# Strands, Helix and Tail: Designing a Minibinder for an AA9 Enzyme

The target is a lytic polysaccharide monooxygenase, auxiliary activity family 9 protein, from Pseudomonas.

Target sequence: PLLVMAHGAVDEPVSRQVHCKALPDFWSGNPSDPGCAALAKTSGQYPGQQWNAVAHLIAAPGHNDPEIVKKAVPDGQLCTAGDKKKDGLNLVSNDWYRTDVTPHDGKMNVRIIGTAPHVPSFAKVFLTKPGFDPTTAPLTWNDLVLIHTEQLTVAQTDWGTRPPAISSSGYFRFPVPI

Starting binder sequence: MDEDGKRKLVIDDVNVLPILFDDGRIFTFLSDVRVELYVNENGEPEDEGERQFQELLKRLSKSETVF

Every structure and every binding outcome described here is computed from modelled complexes of binder and target, not measured in a laboratory.

## The paired strands

What happens when L30, in the binder's third strand, becomes serine? In the starting design, L30 pairs through its backbone with the target's R16, and its side chain rests against R16 and C79.

Prediction: L30S is predicted to weaken binding, so the starting design remains the working design. S30 keeps the backbone pairing and still reaches both target residues. The likely cost is greasy surface, since serine is smaller and more polar than leucine.

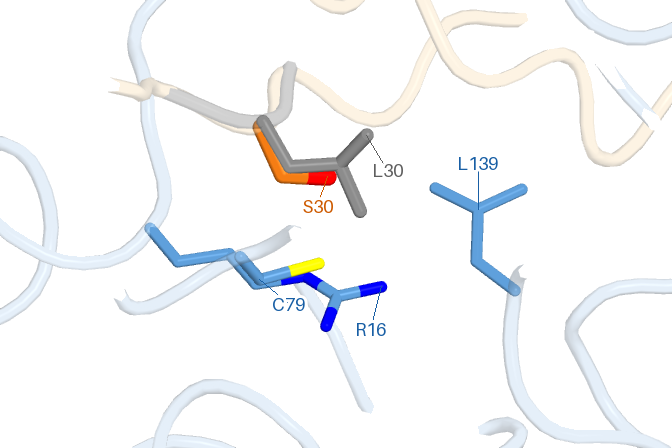
L30S in close-up, with the old side chain in gray, the new one in orange and the target's R16, C79 and L139 in blue. Dashes in these pictures mark polar contacts in a single prediction; the text follows the consensus of the predictions, so the two can differ.

Can a long, positively charged side chain stand in for F21? This second-strand phenylalanine lies against the target's H63, F122 and K124, and its backbone pairs with F122. The mutant is F21R.

Prediction: predicted affinity decreases, and F21 stays. R21 is only loosely in contact with H63 and P120, and the backbone pairing with F122 is gone. An arginine probably cannot replace the broad nonpolar contact of an aromatic ring here.

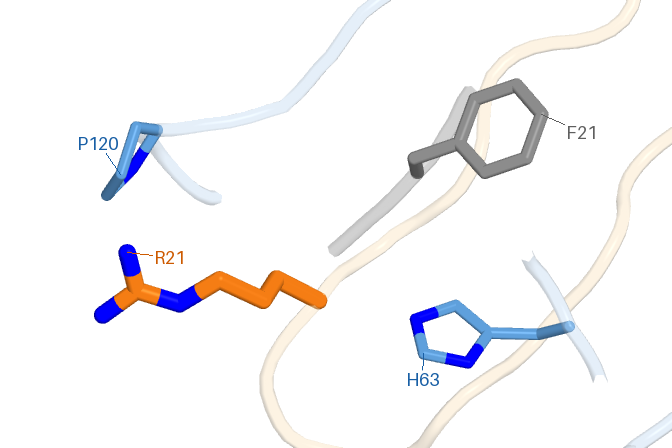
F21R in close-up, with the old binder laid onto the new pose and the target's H63 and P120 drawn.

Does F29 need its ring, or would another nonpolar side chain do? In the third strand, F29 covers the target's G8, A9 and V10. The replacement is isoleucine, F29I.

Prediction: the mutant is expected to bind less well, and the working design is unchanged. I29 still meets A9 and V10 but no longer G8. Nearby, T28 loses its backbone pairing with the target's V54. Isoleucine is nonpolar too, so the smaller, ringless shape is the likelier problem.

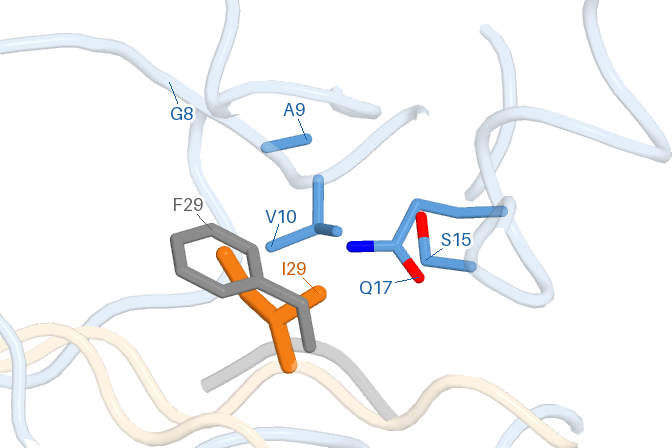
F29I in close-up, with the target's G8, A9, V10, S15 and Q17 drawn.

What if a negative charge replaces L17? This second-strand leucine sits against the target's L78, while its backbone pairs with F126. The mutant is L17D.

Prediction: L17D is predicted to weaken binding by a wide margin, and L17 is retained. The backbone pairing survives, but D17 now lies beside L144 instead of L78. A charged side chain among leucines is a poor chemical match, which probably accounts for much of the loss.

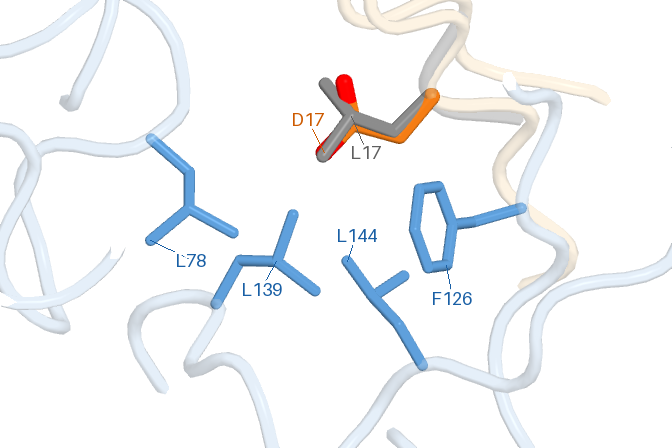
L17D in close-up, with the target's L78, F126, L139 and L144 drawn.

## The helix and the tail

How much does the side chain of F53 contribute? On the binder's helix, it presses against the target's P103 and I178. F53G removes the side chain altogether.

Prediction: predicted affinity decreases, so the glycine is not adopted. G53 has only a marginal contact with I178 and none with P103, and L57, further along the helix, loses its contact with P130. The missing nonpolar bulk is the simplest explanation.

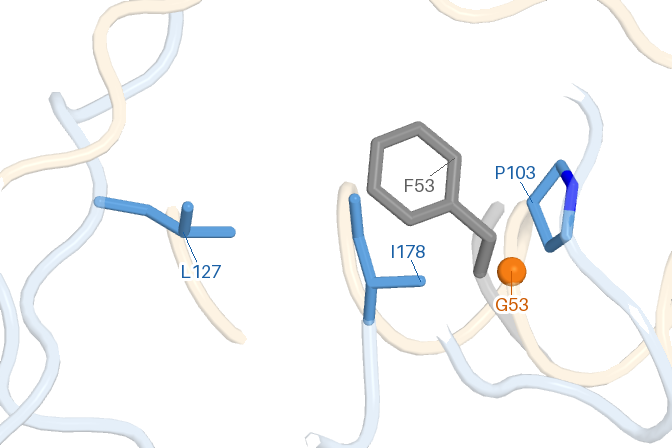
F53G in close-up, with the target's P103, L127 and I178 drawn.

Would a hydroxyl on the ring of F67 help? F67 is the binder's last residue, in a loop, and it nestles among the target's P66, V69, F126 and W141. The mutant is F67Y.

Prediction: binding is predicted to stay about the same, and phenylalanine is kept. Y67 holds all four contacts, adds K70 and K124, and makes a backbone hydrogen bond to K70. Meanwhile, T65 loses a hydrogen bond to the backbone of W141, which may offset the gains.

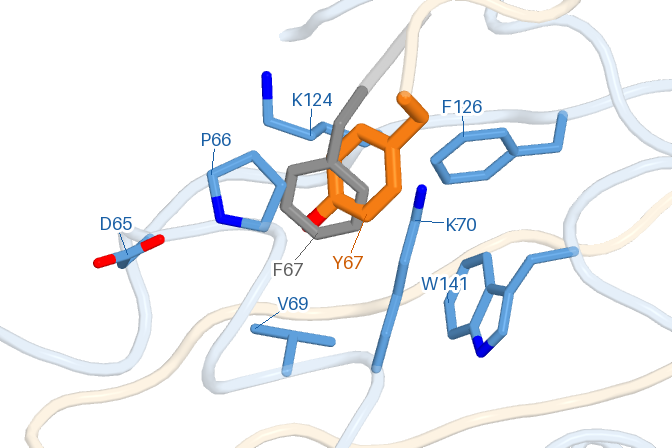
F67Y in close-up, with the target's D65, P66, V69, K70, K124, F126 and W141 drawn.

## The strand ends

Does it matter how long the acidic side chain at position 13 is? D13, in the loop before the second strand, makes a backbone hydrogen bond to the target's T128, touches P134 and sits close to D133, which carries the same charge. The mutant is D13E.

Prediction: no real change in affinity is expected, and D13 stays. E13 keeps the hydrogen bond to T128 but leaves both P134 and D133. Losing a contact while easing a repulsion could plausibly cancel out.

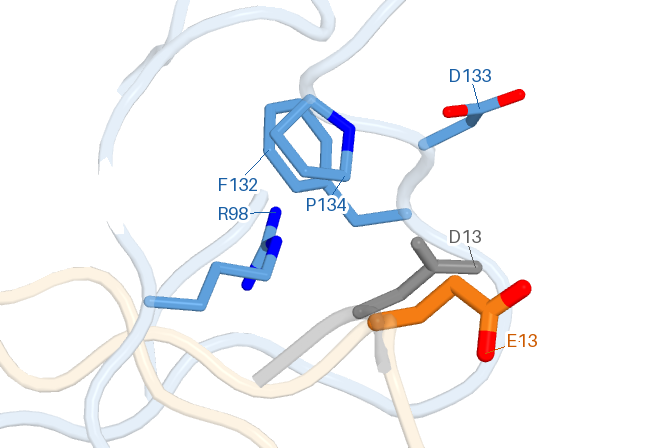
D13E in close-up, with the target's R98, F132, D133 and P134 drawn.

Can I26, near the start of the third strand, become more polar? It pairs through its backbone with the target's H56 and leans on I58. The replacement is threonine, I26T.

Prediction: the mutant is predicted to bind about as well as the working design, which is left as it was. T26 keeps the pairing with H56 but gives up I58. Elsewhere, the side chain of D13 gains a hydrogen bond to the backbone of G131, and N15 gains one to R98. These may make up for the lost nonpolar contact.

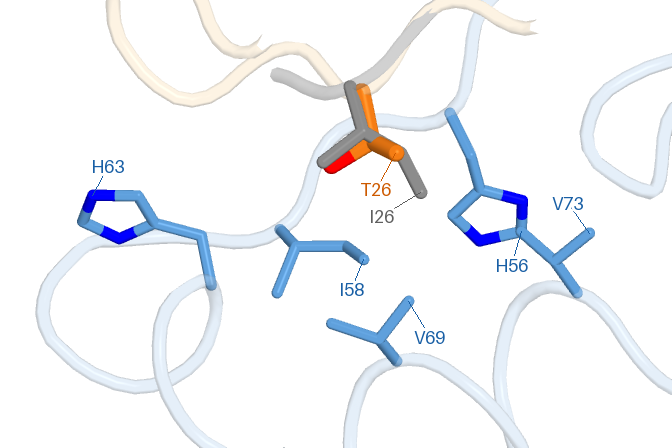
I26T in close-up, with the target's H56, I58, H63, V69 and V73 drawn.

What does a larger, aromatic side chain do at position 37? L37, at the far end of the third strand, rests on the target's P103. The mutant is L37F.

Prediction: L37F is predicted to strengthen binding, and it becomes the new working design. F37 touches the same proline, while its neighbor Y38 now reaches T102 and L17 reaches L144. A flat ring offers more surface to a proline than leucine does, a reasonable though unproven explanation.

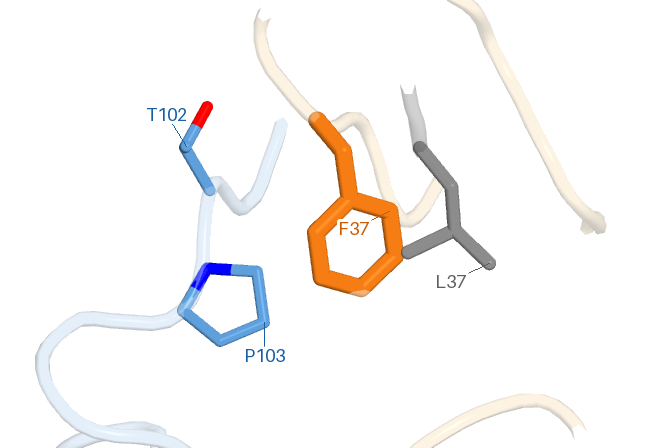
L37F in close-up, with the target's T102 and P103 drawn.

## The tail and the strand end again

With F37 in place, can the tail manage with a small polar residue? F67 now touches the target's P66, V69, K70, F126 and W141. The mutant is F67S.

Prediction: predicted affinity falls, and F67 is kept. S67 makes a backbone hydrogen bond to K124 but loses every one of the ring's contacts. One hydrogen bond is probably poor payment for that much nonpolar surface.

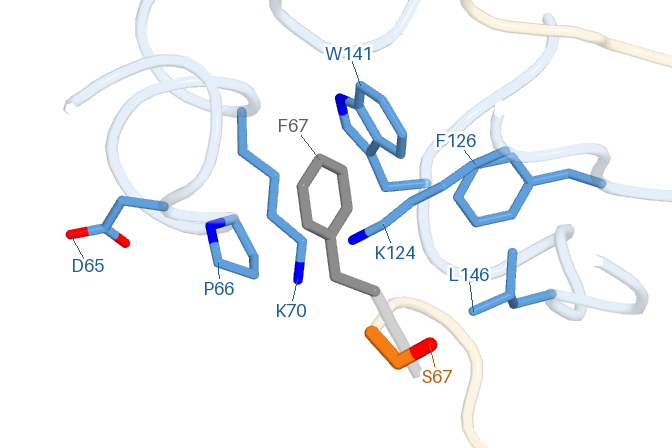
F67S in close-up, with the target's D65, P66, K70, K124, F126, W141 and L146 drawn.

Can reversing a charge turn a repulsion into an attraction? E36, in the third strand, lies against the target's D100, a like charge, and pairs through its backbone with V101. The mutant is E36R.

Prediction: binding is expected to be little changed, so E36 remains. R36 does form a salt bridge with D100 and keeps the pairing with V101. However, F37 loses its contact with P103 and Y38 its contact with T102, which may use up the benefit.

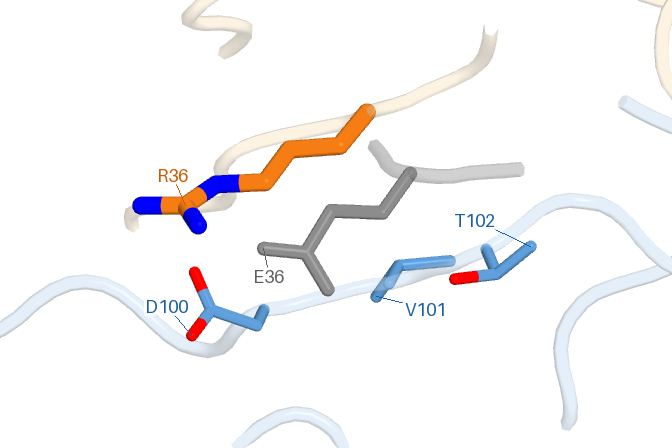
E36R in close-up, with the target's D100, V101 and T102 drawn.

Might an acidic tail residue do well beside the target's K70? F67 still has the contacts described for the serine mutant, K70 among them. This time the replacement is aspartate, F67D.

Prediction: F67D is predicted to weaken binding, and the working design keeps its phenylalanine. D67 gains a salt bridge with K70 and still touches P66, but it leaves V69, F126 and W141. T65 also loses its hydrogen bonds to the backbones of W141 and L144. The new charge pair apparently does not replace the ring's nonpolar contacts.

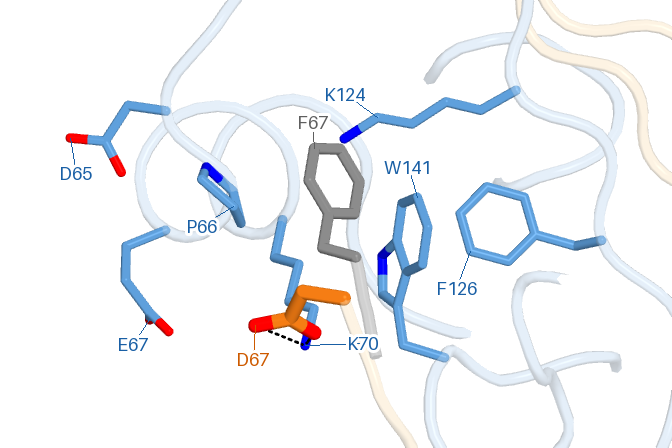
F67D in close-up, with the target's D65, P66, E67, K70, K124, F126 and W141 drawn.

## The strands revisited

Is the backbone at position 17 enough without a side chain? L17 now reaches both L78 and L144 of the target, and its backbone pairs with F126. The mutant is L17G.

Prediction: a large drop in affinity is predicted, and L17 stays. G17 keeps the pairing with F126 but touches neither leucine. With no charge introduced this time, the loss of nonpolar bulk is the likely cause.

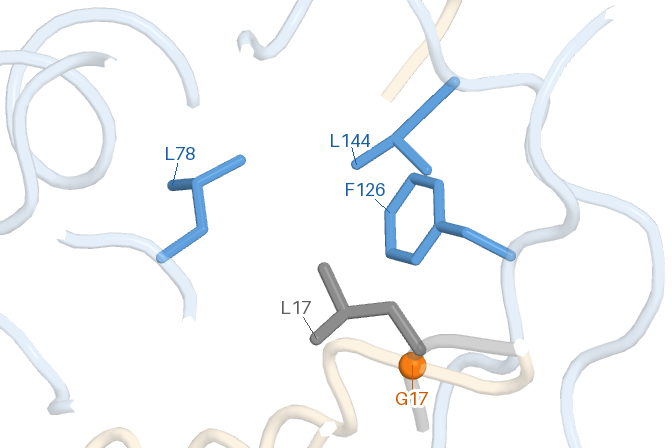
L17G in close-up, with the target's L78, F126 and L144 drawn.

Can the binder give up a salt bridge at position 32? D32, in the third strand, forms one with the target's R16, also touches R98, and pairs through its backbone with T99. The mutant is D32P.

Prediction: predicted affinity increases, and the proline is carried forward in the new working design. P32 lies against R16 and R98 and keeps the pairing with T99. D12 and D13 gain hydrogen bonds, while E36 loses its pairing with V101. These mixed changes do not clearly explain the gain.

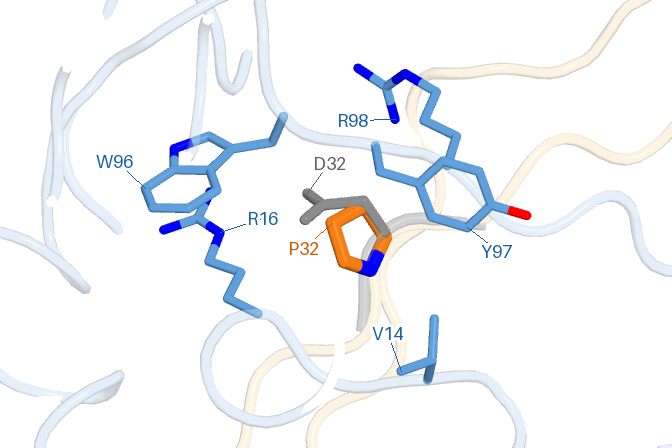
D32P in close-up, with the target's V14, R16, W96, Y97 and R98 drawn.

How much side chain does position 19 need? I19, in the second strand, fits against the target's F126 and W141 and pairs through its backbone with K124. The mutant is I19A.

Prediction: the replacement is predicted to weaken binding, and I19 is retained. A19 keeps the pairing with K124 but no longer reaches either aromatic residue. Alanine is probably too small to fill the space.

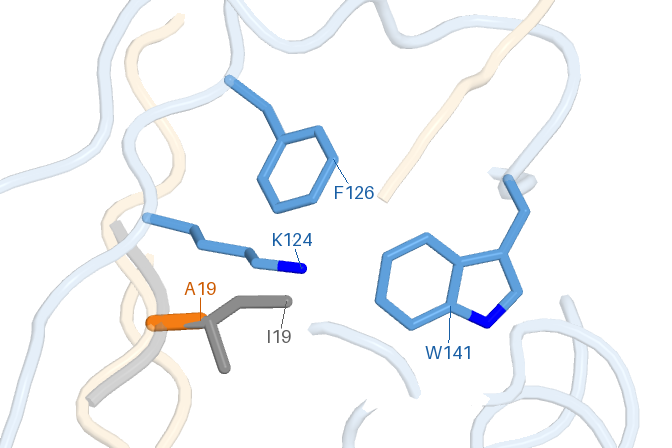
I19A in close-up, with the target's K124, F126 and W141 drawn.

## The best design and what the target wants

The overall best design is the starting binder with two replacements, L37F and D32P. Together they give a predicted affinity far above the start.

Final binder sequence: MDEDGKRKLVIDDVNVLPILFDDGRIFTFLSPVRVEFYVNENGEPEDEGERQFQELLKRLSKSETVF

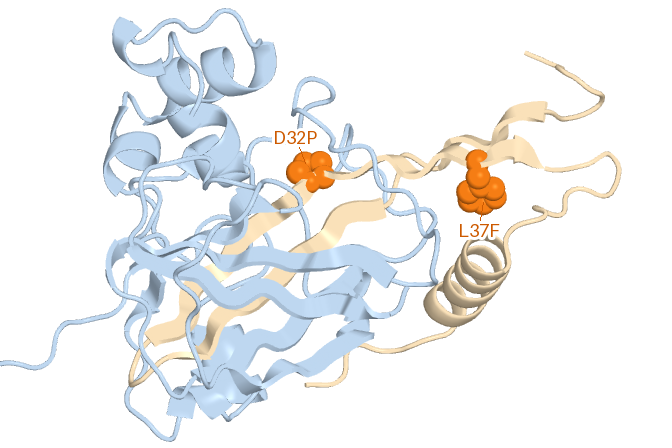
The whole final complex, with the target in pale blue, the binder in pale orange and the replaced side chains as orange spheres.

The predictions favor a binder that lays nonpolar side chains along this target. Position 17 looks the most demanding: it wants leucine facing L78 and L144, and both aspartate and glycine are predicted to cost a great deal even with the backbone pairing intact. Beside it, isoleucine is favored over alanine at 19, against F126 and W141.

Aromatic rings are favored at 21, 29, 53 and 67, although only one alternative was modelled at each of the first three. At 67, tyrosine does about as well as phenylalanine, while serine and aspartate do worse. Position 37 favors phenylalanine over leucine beside P103, and position 30 favors leucine over serine.

Charge deserves caution. A new salt bridge does not rescue F67D or improve E36R, and D32P is predicted to help despite losing one, for reasons that remain unclear. Positions 13, 26 and 36 appear more forgiving, at least toward glutamate, threonine and arginine respectively.

What to avoid, on these predictions, is trading nonpolar bulk for a small or charged side chain where the target offers leucines, prolines and aromatic rings. Backbone pairing alone does not seem to make up for it.